# Substitutions in an antibody Fv against a DUF3601 domain-containing protein

The binder covers a patch of strands and loops on a DUF3601 domain-containing protein from Bacteroidota, where aromatic side chains lie among aspartates. Every structure and outcome described here is a model prediction, not an experimental measurement.

Target sequence: MVSVETCNGHLSDLRQGDRIKVIRGFKDFDGDEIKPDTVWTFVSYNYFPYDDGYTFTFDEGVIRLAGIDERNVLVLENAPQYFDLLT

Starting Fv: VH: EVQLQQSGAELVRAGSSVKMSCKASGYTFKNHDINWVKQRPGQGLEWIGYIKPNRGFTKYNEKFKGKTTLTVDKSSSTAYMQLRSLTSEDSAVYFCARLQRKGNALFFDYWGQGTTLTVSS VL: DISMTQGTSSLSARLGDRVTISCRASQDINGWLNWYQQKPDGTVSLLIYYASNLHSGVPSRFSGSGSGTDYSLTISTLEQEDIATYFCQQMGSTTITFGGGTKLEIK

Computed backbone of the complex, before any changes:
């Protein structure tokens, strides 16, 4: 998760208005490139059993990460390696 | 104006393979999963699986693994389903359907007209 | 897999009747339940999504309700064009399943 320790180190722990910085790039479940140095403002998330997946909504866009996709699981379970929480 | 136009009826011999198509129009093809559904005569609906067009990622109902291959051609906005080693059990109408997300909801908002497959011995 | 059971496979009613079609899931699906209509010509269309939301263009005589494992589709005043088979669908797991269908006929 973010550089600030949270209970689970997971993006679902973010609160509306939290700002994150992407520190390691990846492709999300829909194939969209999430580039390093991207700074986005968190709005909300939705969970979908269909793909065991999350839609993380930011003011700037969305990131889809699904539990049925091994590469997305790496991001979800290792969020501090991909994101910093900015204060 | 969203449309899913499926290929025409097929009559094929047992043991062969068939590939049917689902051409999408009226929306950005890569943004929506295409799900496939089987309906045997007088029977209910059975989910086969889906493909995410942008990635080619597939998810199959376990019952259809080994029987079915889902592919897409993004340049023509067309999804394909191939069925192999056909038997009479495969005789059915096959639908494609577009997945839509709205808030917390997921649903199939547009369906193709169906492709009838008849497998003869 | 989550199995979906519709209370009856066929139902006869008169024009103008209030009709209710039931659907039960083998486990809690948290409202991830949709209803589809299949006309006699085979055409399938969405009626209700996420248990109770009316899809655009669907007549207001259709409504959905329920939660947990028990869901219903209601037609407040049955019309001739409502002759169809109705299917519930769960989206509460990674394996999608449908109910067996309820064929609605007018007597």
């Amino acid at each position: 998760m973010v550089s600030v320790e949270t209970c689970n180190g997971h993006l679902s722990d973010l609160r509306q208005g939290d700002r994150i910085k992407v520190i390691r790039g990846f492709k999300d479940f829909d194939g969209d490139e999430i580039k390093p140095d991207t700074v986005w403002t968190f709005v909300s998330y939705n969970y979908f059993p269909y793909d065991d997946g999350y839609t993380f909504t930011f003011d700037e866009g969305v990131i889809r990460l699904a539990g049925i996709d091994e590469r997305n699981v790496l991001v979800l379970e290792n969020a501090p390696q991909y994101f910093d929480l900015l204060t | 104006e969203v449309q899913l136009q499926q290929s025409g009826a097929e009559l094929v011999r047992a043991g062969s393979s068939v590939k049917m198509s689902c051409k999408a129009s009226g929306y950005t093809f890569k943004n929506h999963d295409i799900n496939w559904v089987k309906q045997r005569p007088g029977q209910g609906l059975e989910w086969i699986g889906y493909i995410k067009p942008n990635r080619g990622f597939t998810k199959y109902n376990e019952k259809f693994k080994g029987k079915t291959t889902l592919t897409v051609d993004k340049s023509s906005s067309t999804a394909y389903m191939q069925l192999r080693s056909l038997t009479s059990e495969d005789s059915a109408v096959y639908f494609c359907a577009r997945l839509q997300r709205k808030g917390n909801a997921l649903f199939f908002d547009y369906w193709g007209q169906g492709t009838t497959l008849t497998v003869s011995s | 897999d989550i199995s979906m059971t519709q209370g009856t496979s066929s139902l006869s009613a008169r024009l103008g009747d209030r009709v209710t079609i039931s659907c039960r899931a083998s486990q809690d699906i948290n409202g991830w339940l949709n209803w589809y209509q299949q006309k006699p010509d085979g055409t399938v269309s969405l009626l209700i999504y996420y248990a109770s939301n009316l899809h655009s263009g669907v007549p207001s005589r259709f409504s959905g309700s329920g939660s947990g494992t028990d869901y219903s589709l209601t037609i407040s005043t049955l019309e001739q064009e409502d002759i169809a088979t109705y299917f519930c669908q769960q989206m509460g797991s990674t394996t999608i399943t449908f109910g067996g269908g309820t064929k609605l006929e007018i007597k």

Numbering is sequential along each chain. At the start, target Y50 is surrounded by VH D33, N35, Y50, L99 and L106 and by VL M91 and I96. CDR-H2 covers target F29, D30 and I68, while CDR-H3 reaches target N46, F48 and D51. Each round alters the best design so far, called the template, and is judged against it.

Round 1. Introduce I to P at VL position 96, and what you get is no real shift in predicted binding. In CDR-L3, proline rests against target Y50 as isoleucine does, suggesting that either nonpolar side chain can serve. The starting design remains the template.

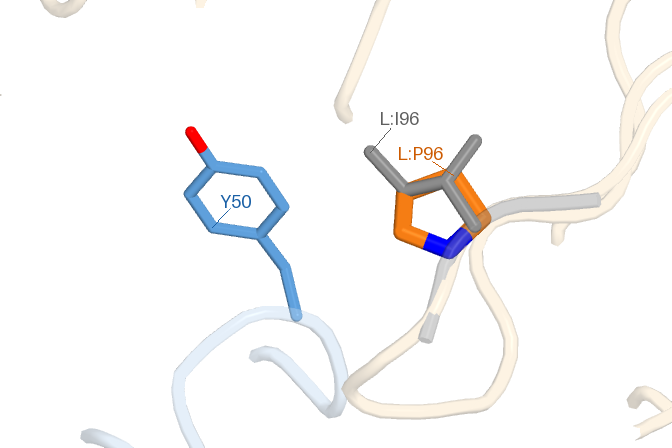
I to P at VL position 96 beside target Y50, with the old side chain gray, the new one orange and the target blue. The close-ups each come from a single predicted structure, whose polar contacts are dashed; a bond that most other predictions lack is treated as absent in the text.

Round 2. In the presence of R to Y at VH position 101, modelled binding appears unaffected. This CDR-H3 arginine forms a salt bridge with target D51 but sits near the similarly charged target R64. Tyrosine hydrogen-bonds to D51 and meets target F48, so new packing and relief of repulsion may offset the lost charge pair. Arginine stays.

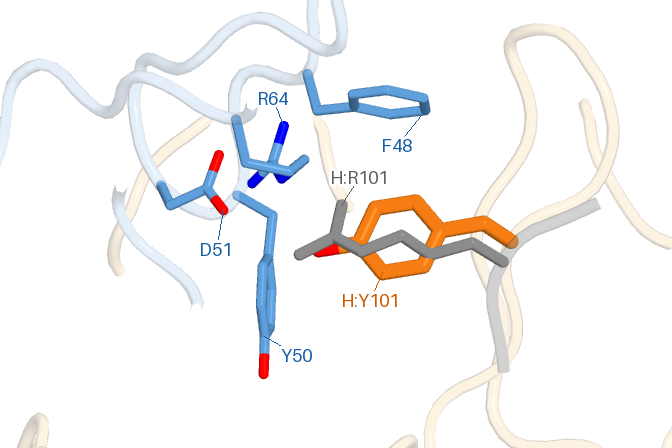
R to Y at VH position 101, with target F48, Y50, D51 and R64.

Round 3. Under L to V at VH position 106, predicted affinity moves upward. Either side chain lies against target F48 and Y50 from CDR-H3, and elsewhere VH K52 gains packing against target D30. The shorter, branched valine may fit the rings more comfortably, though the contacts do not settle the reason. V106 enters the template.

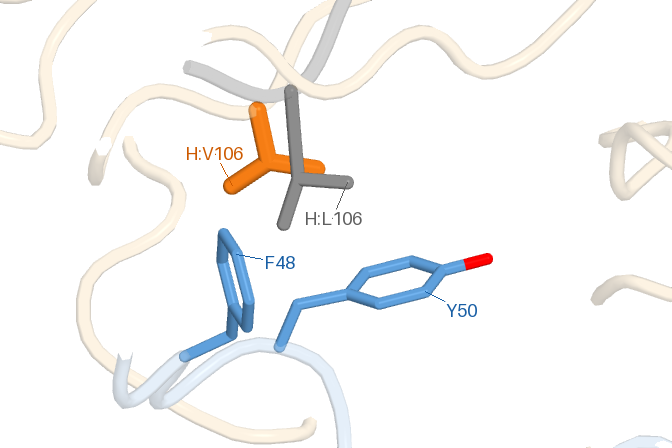
L to V at VH position 106, with target F48 and Y50.

Round 4. The substitution Y to A at VH position 50 brings a large predicted loss in complex formation. The CDR-H2 tyrosine presses against target Y50, whereas alanine makes no lasting contact. VH D33 also loses its hydrogen bond to that target residue, while VH K59 gains one to its backbone. Removing the ring probably leaves a gap that the new bond cannot make up for. The template is unchanged.

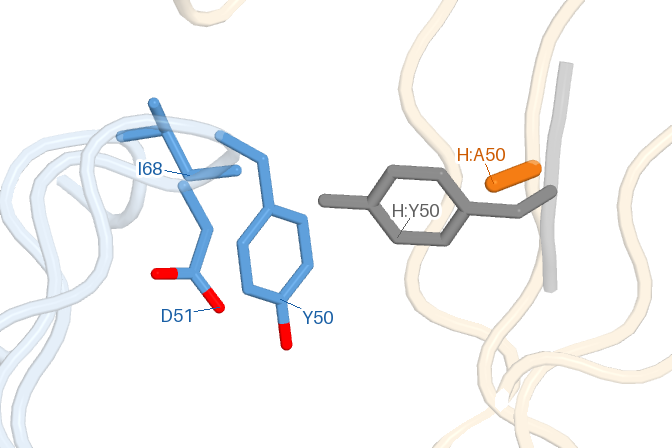
Y to A at VH position 50, with target Y50, D51 and I68.

Round 5. Predicted affinity following Y to F at VH position 50 turns out higher. Phenylalanine keeps the contact with target Y50 and adds one with target I68. Read alongside alanine, this suggests that the ring is useful, while the hydroxyl is a burden in these nonpolar surroundings. F50 joins V106 in the template.

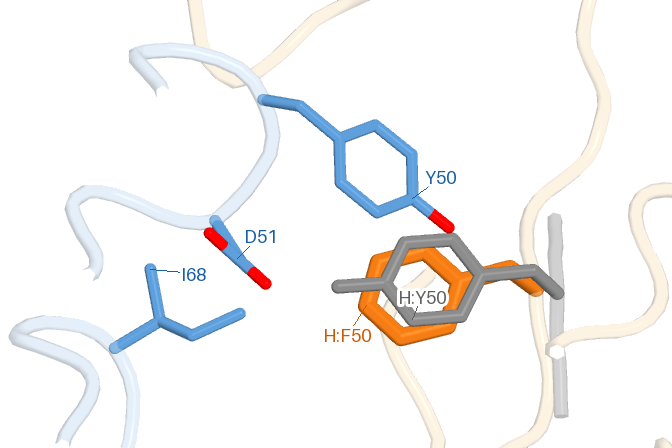
Y to F at VH position 50, with target Y50, D51 and I68.

Round 6. Introduce N to T at VH position 54, and computed binding stays about level. Threonine preserves the hydrogen bond from this CDR-H2 position to the backbone of target D30, although VH K52 stops packing against that residue. Either small polar side chain seems adequate, and the template keeps asparagine.

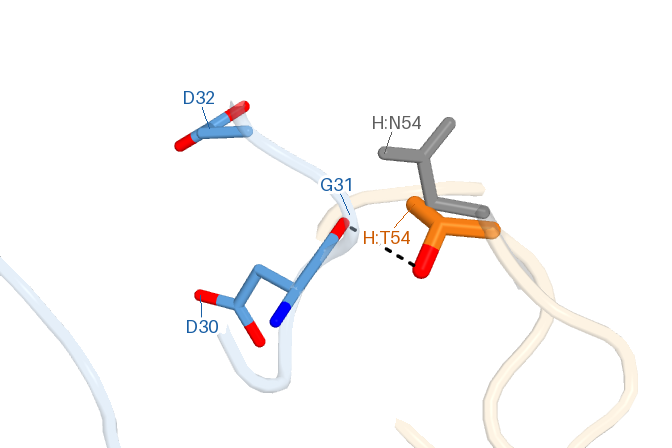
N to T at VH position 54, with target D30, G31 and D32.

Round 7. In the presence of G to Y at VH position 103, predicted binding appears unaffected. The CDR-H3 glycine only grazes target N46 and F48, while tyrosine lies against N46 and makes a backbone hydrogen bond to it. VL W32 gains contact with target F48. Around target Y50, VH R101 gains a hydrogen bond and VL T94 gains packing, but VH D33 and N35 lose their hydrogen bonds and VH F50 its packing. These changes plausibly cancel, and glycine stays.

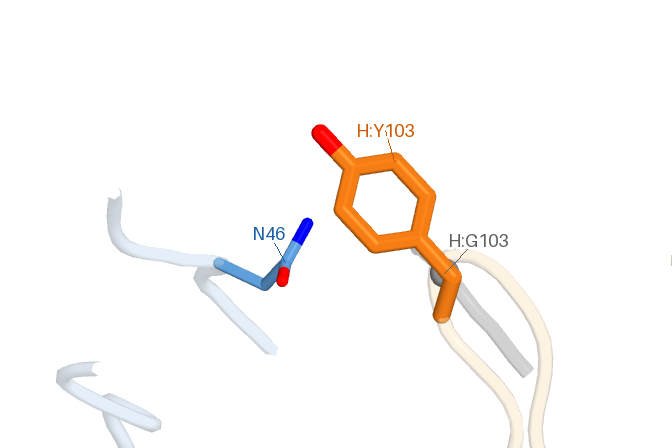
G to Y at VH position 103, with target N46.

Round 8. Under R to H at VH position 101, modelled affinity hardly moves. Histidine gives up the salt bridge to target D51, avoids the repulsion from target R64 and still touches target F48. It also packs against target Y50 and hydrogen-bonds to it, as VH D33 and N35 lose their bonds there. This looks like an even exchange, so the template stands.

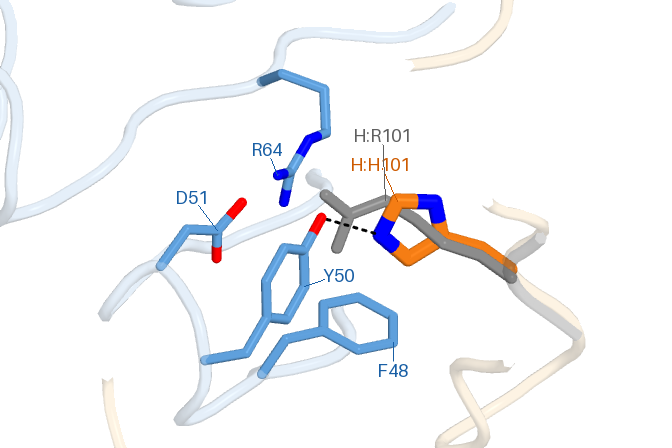
R to H at VH position 101, with target F48, Y50, D51 and R64.

Round 9. The substitution A to V at VH position 105 brings a predicted loss in complex formation. Both residues merely brush target F48, but with valine the neighbouring VH N104 loses its hydrogen bond to target N46. The added bulk may disturb CDR-H3 without earning any new packing. Alanine is retained.

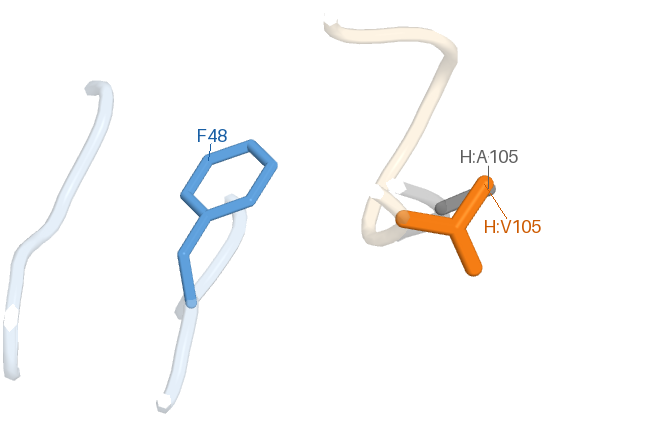
A to V at VH position 105, with target F48.

Round 10. Predicted affinity following T to I at VL position 94 turns out essentially unchanged. This CDR-L3 position touches target D51 either way, while VH F50 loses contact with target I68. A more hydrophobic side chain presumably has little to offer an aspartate. Threonine stays.

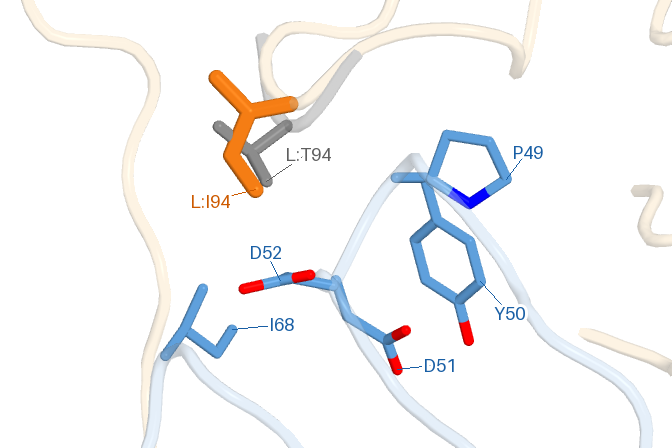
T to I at VL position 94, with target P49, Y50, D51, D52 and I68.

Round 11. Introduce R to T at VH position 55, and what you get is an improvement in predicted binding. The CDR-H2 arginine hydrogen-bonds to the backbone of target F29, lies against target D30 and G31, and pairs with target D69, but it also approaches target R71. Threonine keeps only the packing against D30, and VL T94 loses contact with target D51. Repulsion from R71 and the cost of immobilising a long, charged side chain may outweigh what arginine supplies. VH T55 enters the template.

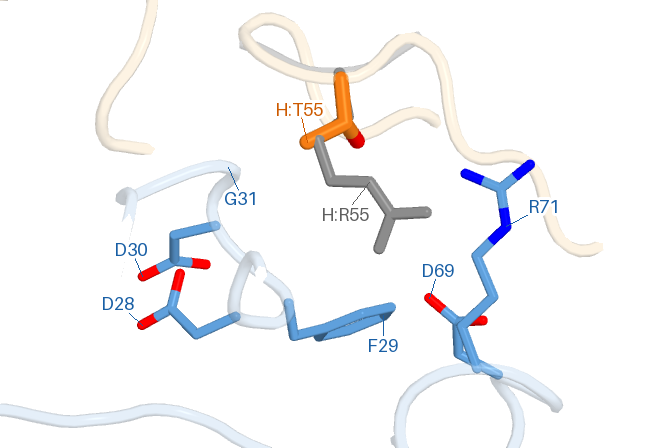
R to T at VH position 55, with target F29, D30, G31, D69 and R71.

Round 12. In the presence of I to V at VL position 96, modelled binding appears unaffected. Valine still meets target Y50, as isoleucine and proline do, so the exact nonpolar shape seems to matter little. The template keeps isoleucine.

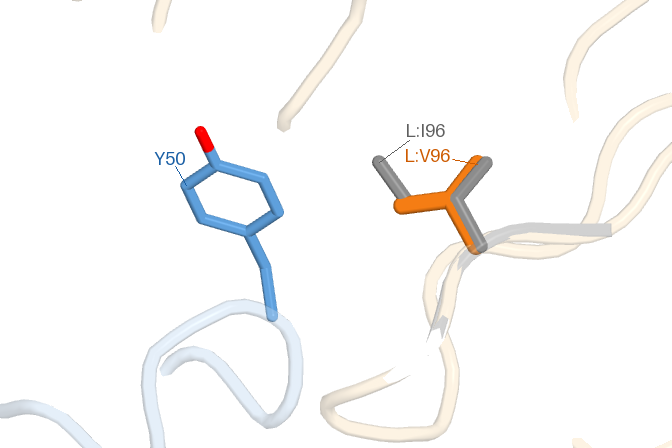
I to V at VL position 96, with target Y50.

Round 13. Under S to V at VL position 93, computed affinity holds steady. Either residue only skims target P49 and Y50 from CDR-L3. VH D33 and VL T94 gain packing against target Y50, and T94 against target D51 too, without evident benefit. Serine stays.

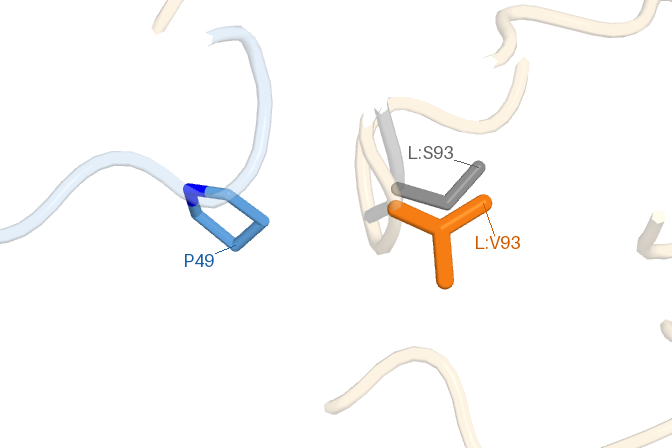
S to V at VL position 93, with target P49.

Round 14. The substitution W to L at VL position 32 makes no appreciable difference to predicted complex formation. Leucine takes over the CDR-L1 contact with target P49, which suggests that nonpolar surface suffices here without a large ring. Tryptophan remains in the template.

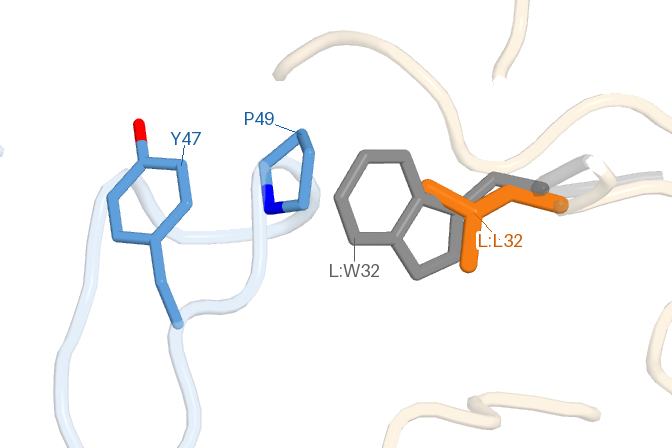
W to L at VL position 32, with target Y47 and P49.

Round 15. Predicted affinity following R to K at VH position 101 turns out about the same. Lysine stays against target F48 and near the positive target R64, but trades the salt bridge with target D51 for packing and a hydrogen bond with target Y50. That tyrosine gains contact with VL T94, while losing VL I96 and its bonds to VH D33 and N35. The contacts do not make clear why this balances. Arginine stays.

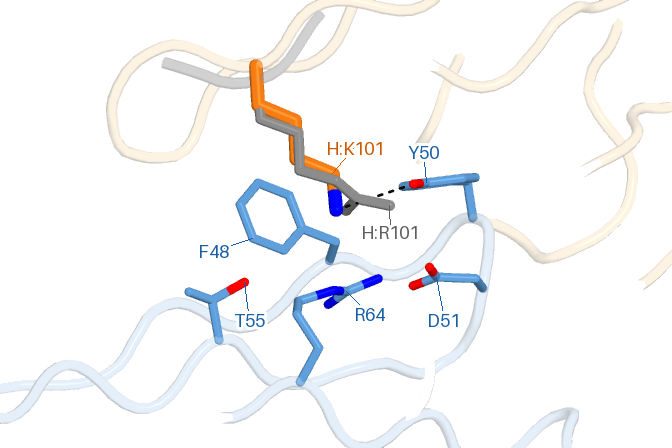
R to K at VH position 101, with target F48, Y50, D51 and R64.

The best design carries three VH substitutions: Y to F at position 50, R to T at position 55 and L to V at position 106. It is predicted to bind far better than the starting Fv, and its interface is modelled with confidence.

Final Fv: VH: EVQLQQSGAELVRAGSSVKMSCKASGYTFKNHDINWVKQRPGQGLEWIGFIKPNTGFTKYNEKFKGKTTLTVDKSSSTAYMQLRSLTSEDSAVYFCARLQRKGNAVFFDYWGQGTTLTVSS VL: DISMTQGTSSLSARLGDRVTISCRASQDINGWLNWYQQKPDGTVSLLIYYASNLHSGVPSRFSGSGSGTDYSLTISTLEQEDIATYFCQQMGSTTITFGGGTKLEIK

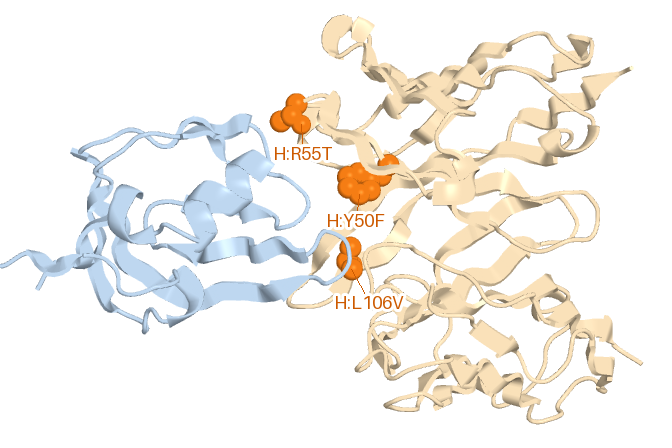
The final complex, with the target pale blue, the binder pale orange and the substituted side chains as orange spheres.

The predictions favor a largely nonpolar pocket around target Y50, built from VH F50, L99 and V106 with VL M91 and I96. VH position 50 does best with a ring lacking a hydroxyl, and VH position 106 with compact valine. VH D33 and N35 add hydrogen bonds to target Y50, though their loss is tolerated in variants where VH position 101 bonds to it instead.

Over target F29 and D30, the favored design keeps VH K52, F57 and a small polar residue at VH position 54, with short, neutral threonine preferred to arginine at VH position 55. VH position 101 and VL positions 32, 93, 94 and 96 accept the alternatives tried without clear gain. The changes the predictions warn against are stripping the ring from VH position 50 and enlarging VH A105 to valine, next to the bond between VH N104 and target N46.